Biochemist: The target is ribonuclease H: MQNDLFAAPAPAALSYVAYCDGACKANGKVGAAANGGWGFSLRDQTGTVVAEGHGGALGTTNNKMELSAAIETLRRVPEGARIEVFTDSKYVIQGLTEWMPGWKRKGWRTAGGDAVKNVDLWQQLDALFAKRKVKMTWVKGHNGDPGNERADALANLGAANALASA

The starting minibinder is: ERDYRFRLRERVIDALLREMKEAFSAVRGSDEEKQPLKDVLEEFLQDEDADPLAHFRRFQAALRRLREAVRRAAQ

Backbone model:
Amino acid sequence: MQNDLFAAPAPAALSYVAYCDGACKANGKVGAAANGGWGFSLRDQTGTVVAEGHGGALGTTNNKMELSAAIETLRRVPEGARIEVFTDSKYVIQGLTEWMPGWKRKGWRTAGGDAVKNVDLWQQLDALFAKRKVKMTWVKGHNGDPGNERADALANLGAANALASA
Amino acid sequence: ERDYRFRLRERVIDALLREMKEAFSAVRGSDEEKQPLKDVLEEFLQDEDADPLAHFRRFQAALRRLREAVRRAAQ
């Protein structure tokens, strides 16, 4: 046996867990001043928070903020890494698990021929999803899950900051 | 503070979505024949400003039409 006791072990596969959430202040019938935010909290395989983020927009929707949350989460994840992303958005889950193959086959159009709603955000999410090993897991929102509650708090902070900056 | 109308609407949406997905899974038909039901399900989650019961009624109407067509084809 060679006396090489200083060789580093092979690095472990990169693995992450994240919660993401979108929030949109009540869409009034006037709607023009509605604000929204997105937030995420990303942990590595040791359970250490390695990234958090938030942002906001005026004149937005909850679905746009939920998509943005997932997009911004995956942007912090190295390509090739494994990640489990928890979201309370059935819209995001259904799009990624059920609708995406049909959209891609039809050139990002619905069966009726109209462009897919939020297509620009869906295409960004798809590109990020394709370069990582992503598992999307639904969590019931506002049900005491600490990770979901943290992501929700960050989304609300993002919404508040966007409003304050306007 | 949370919007109580948002929380109530969320519960209604969850219940209606579960009902529609169960019916969609149970009904007989090819992927093409079931496409109108898929379209309503997709619109249900995408159209955040619409009354969820309106989408549900559209789904029920499409489901009735599919069941009728399947029954006639089996004759």

Structural biologist: Every structure and every change in binding we discuss is a prediction, not a measurement.

Biochemist: The first step is E19L, in the binder's first helix, where the glutamate has no steady contact with the target. What happens?

Structural biologist: The modelled interaction gets much stronger, and this becomes the working design. The leucine makes no steady contact either. Elsewhere, binder I13 now packs on the target's K90 and binder Q46 hydrogen-bonds to the backbone of its K117, while contacts with its H142 and Y91 fade. Leucine may stabilize the binder's own fold, but that is an inference.

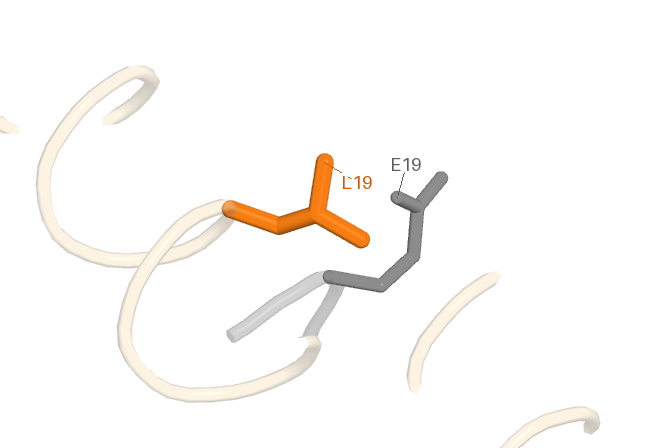
E19L, with no target residue near enough to draw; close-ups show the old side chain in gray, the new in orange and target residues in blue. Here and below, any dashes link polar atoms that lie close in one sampled model; the discussion ignores those that don't recur across predictions.

Biochemist: What about L45F/E48Y? L45, in helix 2, rests on the target's Q94 and W99, and its backbone hydrogen-bonds to N63. E48, in the following loop, hydrogen-bonds to the target's T61 and the backbone of N62 and N63.

Structural biologist: That is a far poorer predicted binder. The pose shifts, and although F45 lies against the target's Y91, Q94 and W99, its backbone bond is gone, and Y48 only grazes N63. Losing those hydrogen bonds probably hurts, though the two swaps can't be separated.

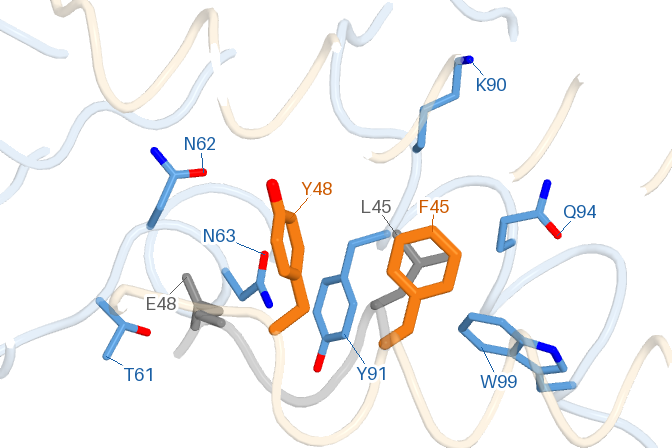
L45F/E48Y beside target residues T61, N62, N63, K90, Y91, Q94 and W99.

Biochemist: And R2I? That arginine sits in the binder's opening loop, without a lasting target contact.

Structural biologist: The modelled interface deteriorates sharply. Isoleucine has no lasting contact either, yet the binder moves, with I13 leaving the target's K90 and E42 leaving its T110. Nothing position 2 touches explains this.

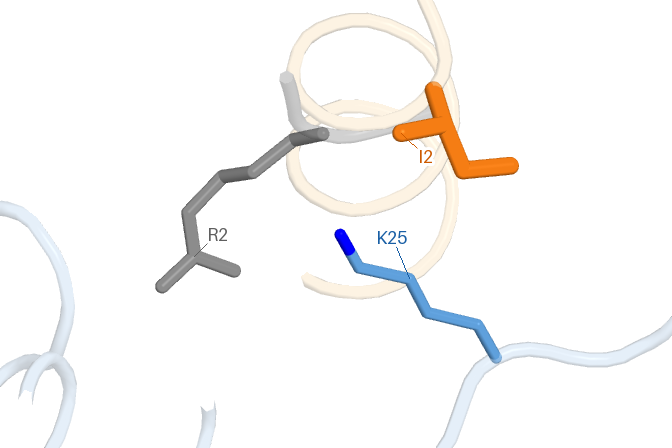
R2I near target K25, with the old binder laid onto the new pose.

Biochemist: L41M changes a helix 2 leucine that just brushes the target's Q94 and W99.

Structural biologist: Predicted binding is about the same, so leucine stays. Methionine only brushes W99, and one greasy side chain seems as good as the other at this fringe.

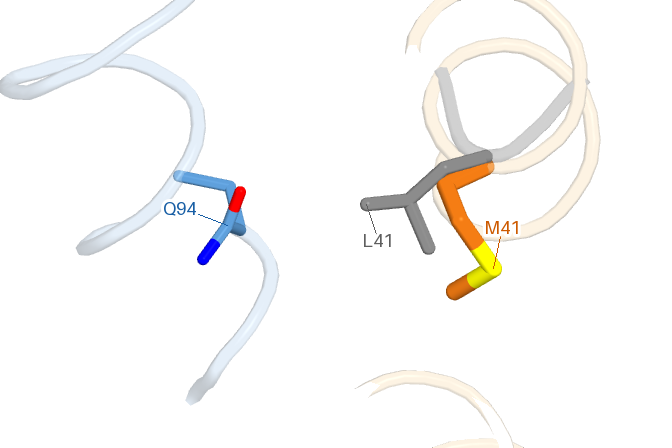
L41M beside target Q94.

Biochemist: How does L17F fare? That leucine, in helix 1, packs against the target's K90.

Structural biologist: The modelled interface improves, and F17 joins L19 in the working design. The ring covers K90 and also reaches the target's Q94, while binder D14 loses its salt bridge to K90. Lysine and glutamine have nonpolar stems, and the broader packing on them probably outweighs an exposed charge pair.

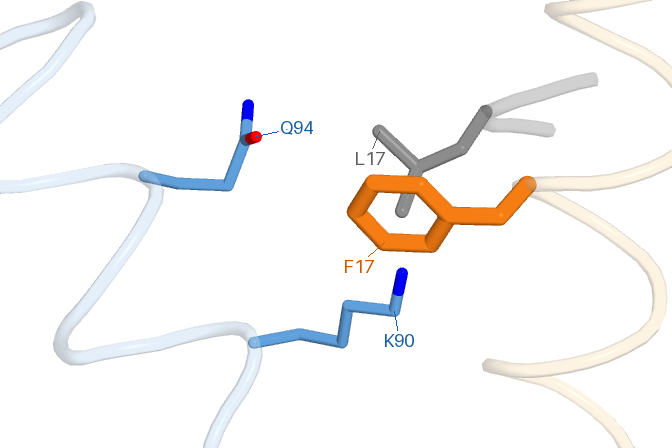
L17F with target K90 and Q94.

Biochemist: Next is D3N, in the opening loop, where the aspartate grazes the target's A26.

Structural biologist: The modelled interaction is essentially unchanged, and the swap isn't kept. Asparagine grazes A26 too, so the charge appears to matter little.

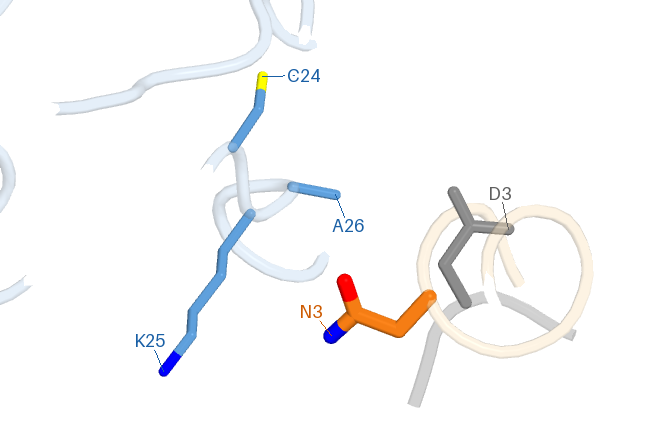
D3N near target C24, K25 and A26.

Biochemist: What does E48D do? The glutamate hydrogen-bonds to the target's T61 and N63 and to the backbone of N62 and N63.

Structural biologist: Expected affinity holds level, and the working design keeps E48. Aspartate gives up the N62 backbone bond but retains the others and packs against T61. A shorter carboxylate can apparently still accept hydrogen bonds from this polar patch.

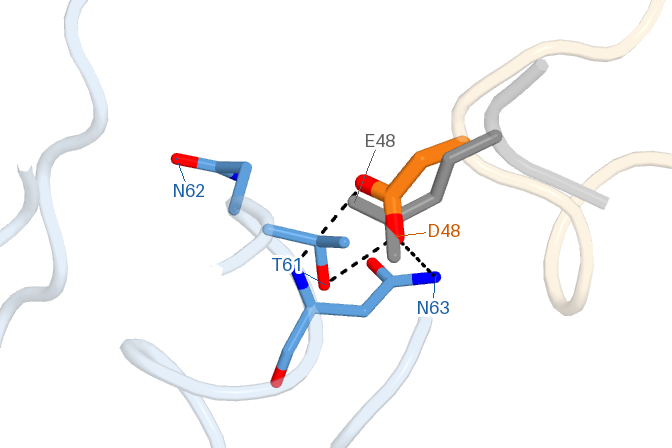
E48D with target T61, N62 and N63.

Biochemist: Then L45G, at the leucine that lies on the target's Q94 and W99 and bonds to N63 through its backbone?

Structural biologist: It is expected to reduce affinity greatly. The binder no longer settles into a reliable pose, so there are no new contacts to read. Glycine removes the side chain that covered the tryptophan, and may also loosen the helix end.

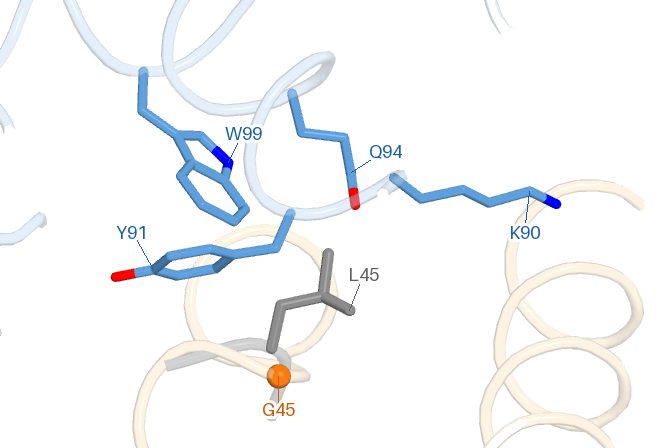
L45G with target K90, Y91, Q94 and W99.

Biochemist: Take Q46N/E48L. Q46, in helix 2, hydrogen-bonds to the backbone of the target's K117, and E48 has its bonds to T61, N62 and N63.

Structural biologist: The modelled interaction gets far weaker, with no dependable placement on the target. Asparagine may be too short to reach K117, and a leucine side chain cannot hydrogen-bond. Either or both could be responsible.

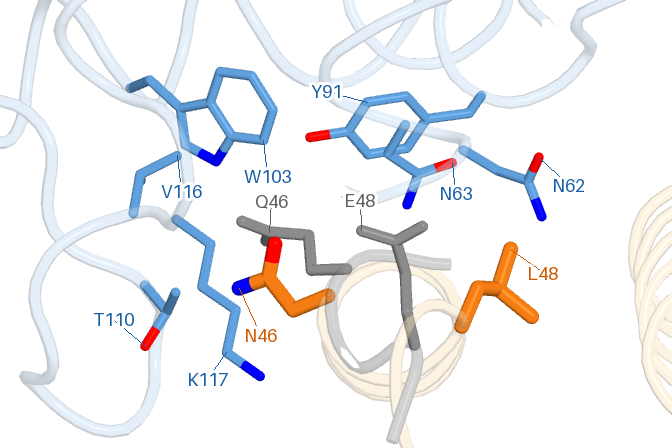
Q46N/E48L among target N62, N63, Y91, W103, T110, V116 and K117.

Biochemist: And E42L? This helix 2 glutamate packs on the target's W99 and T110 and hydrogen-bonds to W103.

Structural biologist: Predicted binding falls steeply. Leucine packs on both tryptophans, but the hydrogen bond is lost and the pose shifts. Binder K38 picks up bonds to the target's E98 and W99, while F17 leaves K90 and Q46 lets go of K117. Tryptophan's ring NH is a donor, so this spot probably wants an acceptor as well as packing.

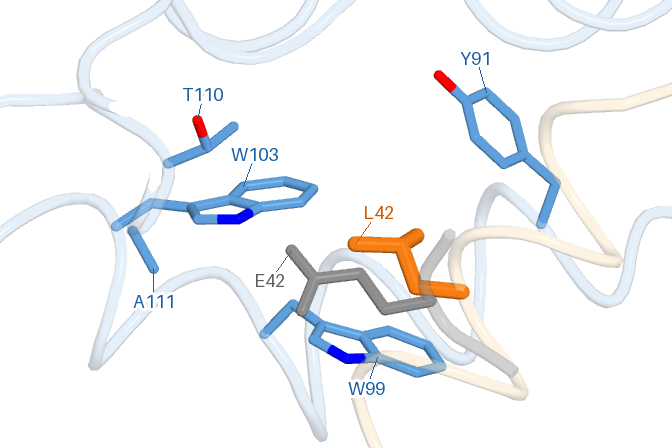
E42L with target Y91, W99, W103, T110 and A111.

Biochemist: L45A puts a methyl group where leucine meets the target's Q94 and W99. What follows?

Structural biologist: A much poorer predicted binder, again without a trustworthy pose. Alanine is comfortable in helices, so flexibility alone is unlikely to explain the glycine result. Both outcomes point to the missing nonpolar bulk.

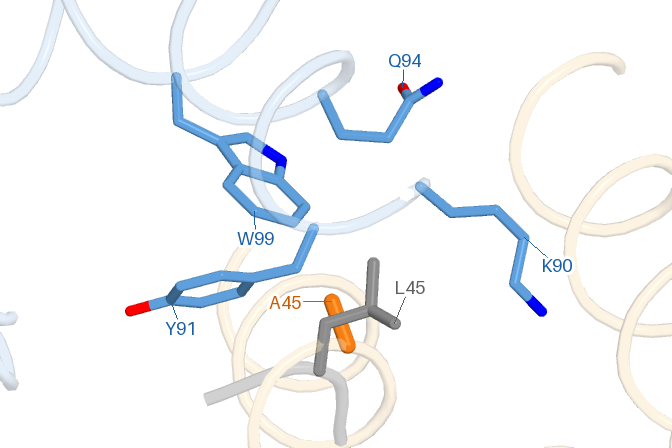
L45A with target K90, Y91, Q94 and W99.

Biochemist: What about D39A, in helix 2, where the aspartate hardly reaches the target's A111?

Structural biologist: The modelled interface neither improves nor deteriorates, and D39 remains. Alanine makes the same faint contact, suggesting the carboxylate contributes little.

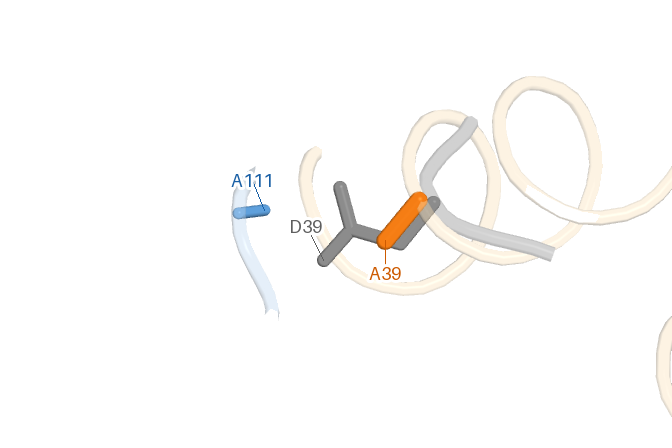
D39A beside target A111.

Biochemist: Now R9A/E48K. R9, in helix 1, skims the target's N63, and E48 is bonded into the T61 to N63 patch.

Structural biologist: The pair is expected to reduce affinity severely, and no convincing pose emerges. Lysine brings a positive donor to a place that held a negative acceptor, which makes it my suspect, but R9A is never tested alone.

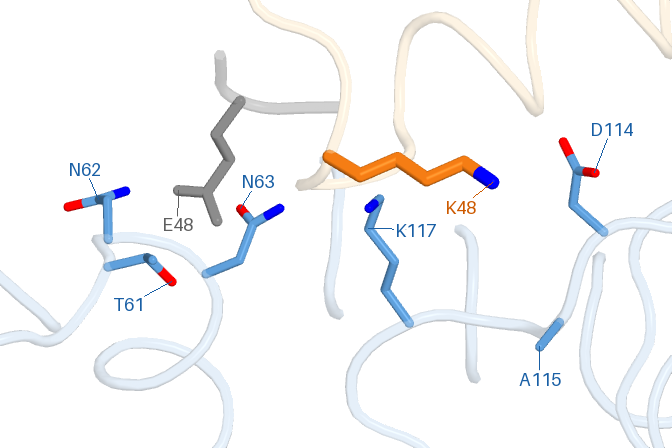
E48K, with the variant laid onto the earlier design's pose, near target T61, N62, N63, D114, A115 and K117.

Biochemist: How about L41E/D47V? L41 lightly touches the target's Q94, and D47, in the loop after helix 2, lightly touches its K117.

Structural biologist: The modelled interaction weakens greatly, and the pose shifts. E41 hydrogen-bonds to Q94 but lands near the target's E98, also negative, while V47 skims N63. Binder I13 loses the target's K90, and E48 loses the N62 backbone. Charge repulsion is plausible, though the valine may share the blame.

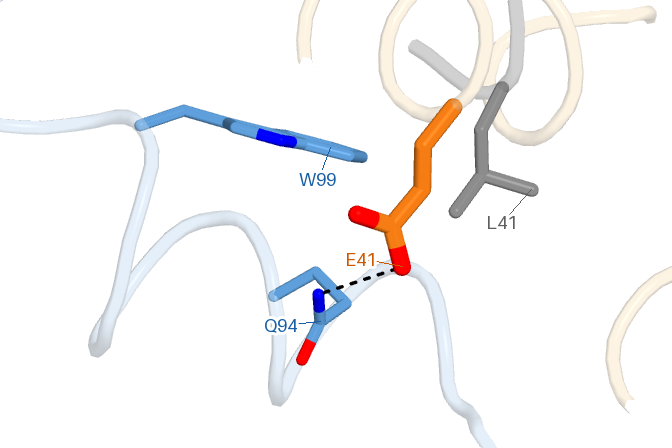
L41E with target Q94 and W99.

Biochemist: L45I replaces the leucine on the target's Q94 and W99 with its isomer. How does that go?

Structural biologist: The modelled interface deteriorates badly. Isoleucine keeps the backbone bond to the target's N63 and still meets W99, but in a shifted pose it trades Q94 for K90 and Y91. It branches closer to the backbone than leucine, so I infer that shape matters here as well as bulk.

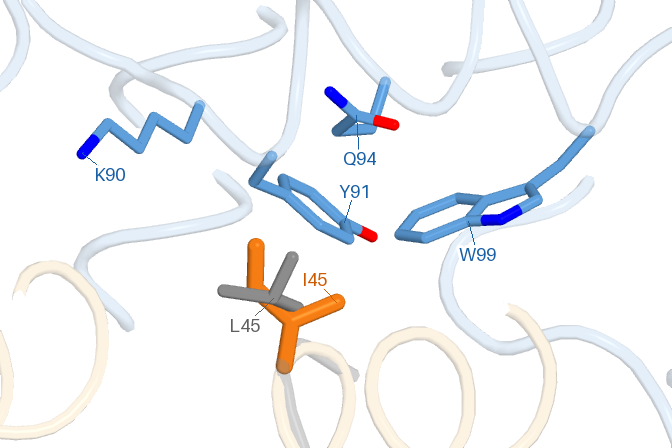
L45I with target K90, Y91, Q94 and W99.

Biochemist: And D39F, at the aspartate that grazes the target's A111?

Structural biologist: Expected affinity is about where it was, so the swap is not carried forward. The ring does pack on A111, but with aspartate, alanine and phenylalanine faring alike, this contact seems peripheral.

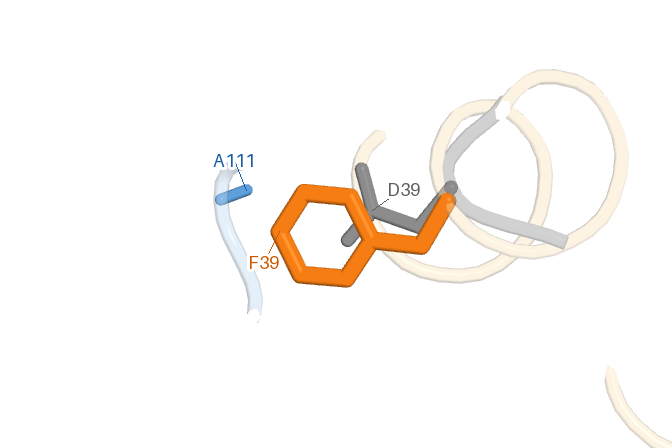
D39F beside target A111.

Biochemist: What of R28G/H55F? R28 is in a binder loop and H55 in helix 3, and neither has a steady target contact.

Structural biologist: Together they are expected to enhance affinity, and both enter the working design. Neither new residue contacts the target steadily, so the interface doesn't explain the gain. Glycine might ease a turn, or phenylalanine pack within the binder, but neither can be credited alone.

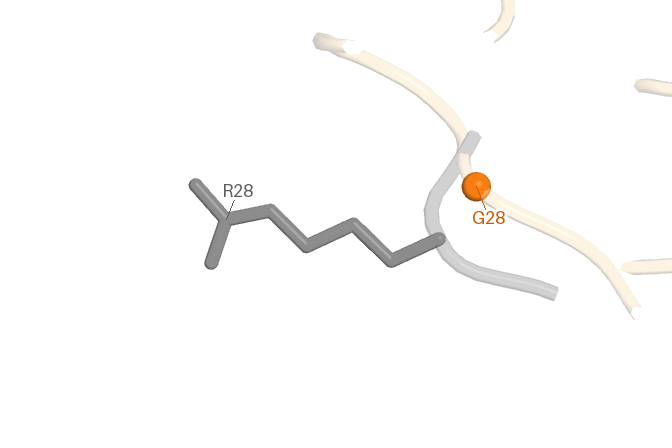
R28G, with no target residue near enough to draw.

Biochemist: Which design comes out best overall?

Structural biologist: That one, carrying L17F/E19L/R28G/H55F. It is a far better predicted binder than the start, with a confidently modelled interface. Its sequence is: ERDYRFRLRERVIDALFRLMKEAFSAVGGSDEEKQPLKDVLEEFLQDEDADPLAFFRRFQAALRRLREAVRRAAQ

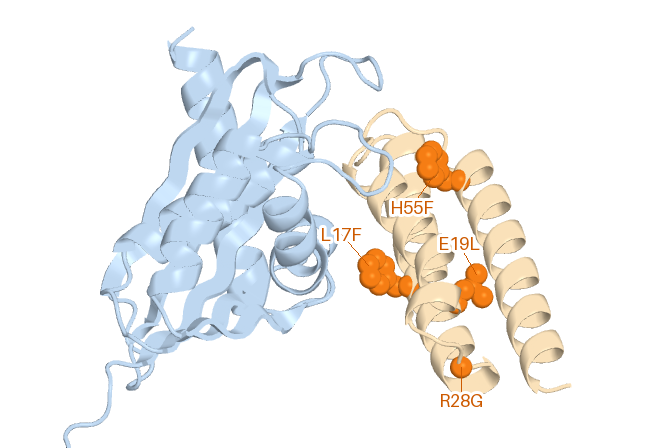
The final complex, with the target in pale blue, the binder in pale orange and side chains that differ from the start as orange spheres.

Biochemist: So what does this target want from a binder?

Structural biologist: The predictions favor nonpolar packing flanked by hydrogen bonds. At binder position 45 they favor leucine, resting on the target's W99 with its backbone bonded to N63. At 42 they favor glutamate, which packs on the target's W99 and bonds to W103. At 48, either glutamate or aspartate suits the target's T61 to N63 patch. From helix 1, I13 packs on the target's K90, and phenylalanine at 17 covers both K90 and Q94. Binder Q46 bonds to the target's K117 backbone and binder K38 pairs with its E98, though neither is tested alone.

They disfavor shrinking or reshaping L45 and putting leucine at 42. Less certainly, since those swaps come in pairs, they disfavor losing the carboxylate at 48 or placing an acid at 41, near the target's E98. Positions 3 and 39 tolerate the swaps tried. Residues without steady contacts still deserve care, because the predictions strongly favor leucine over glutamate at 19 and arginine over isoleucine at 2.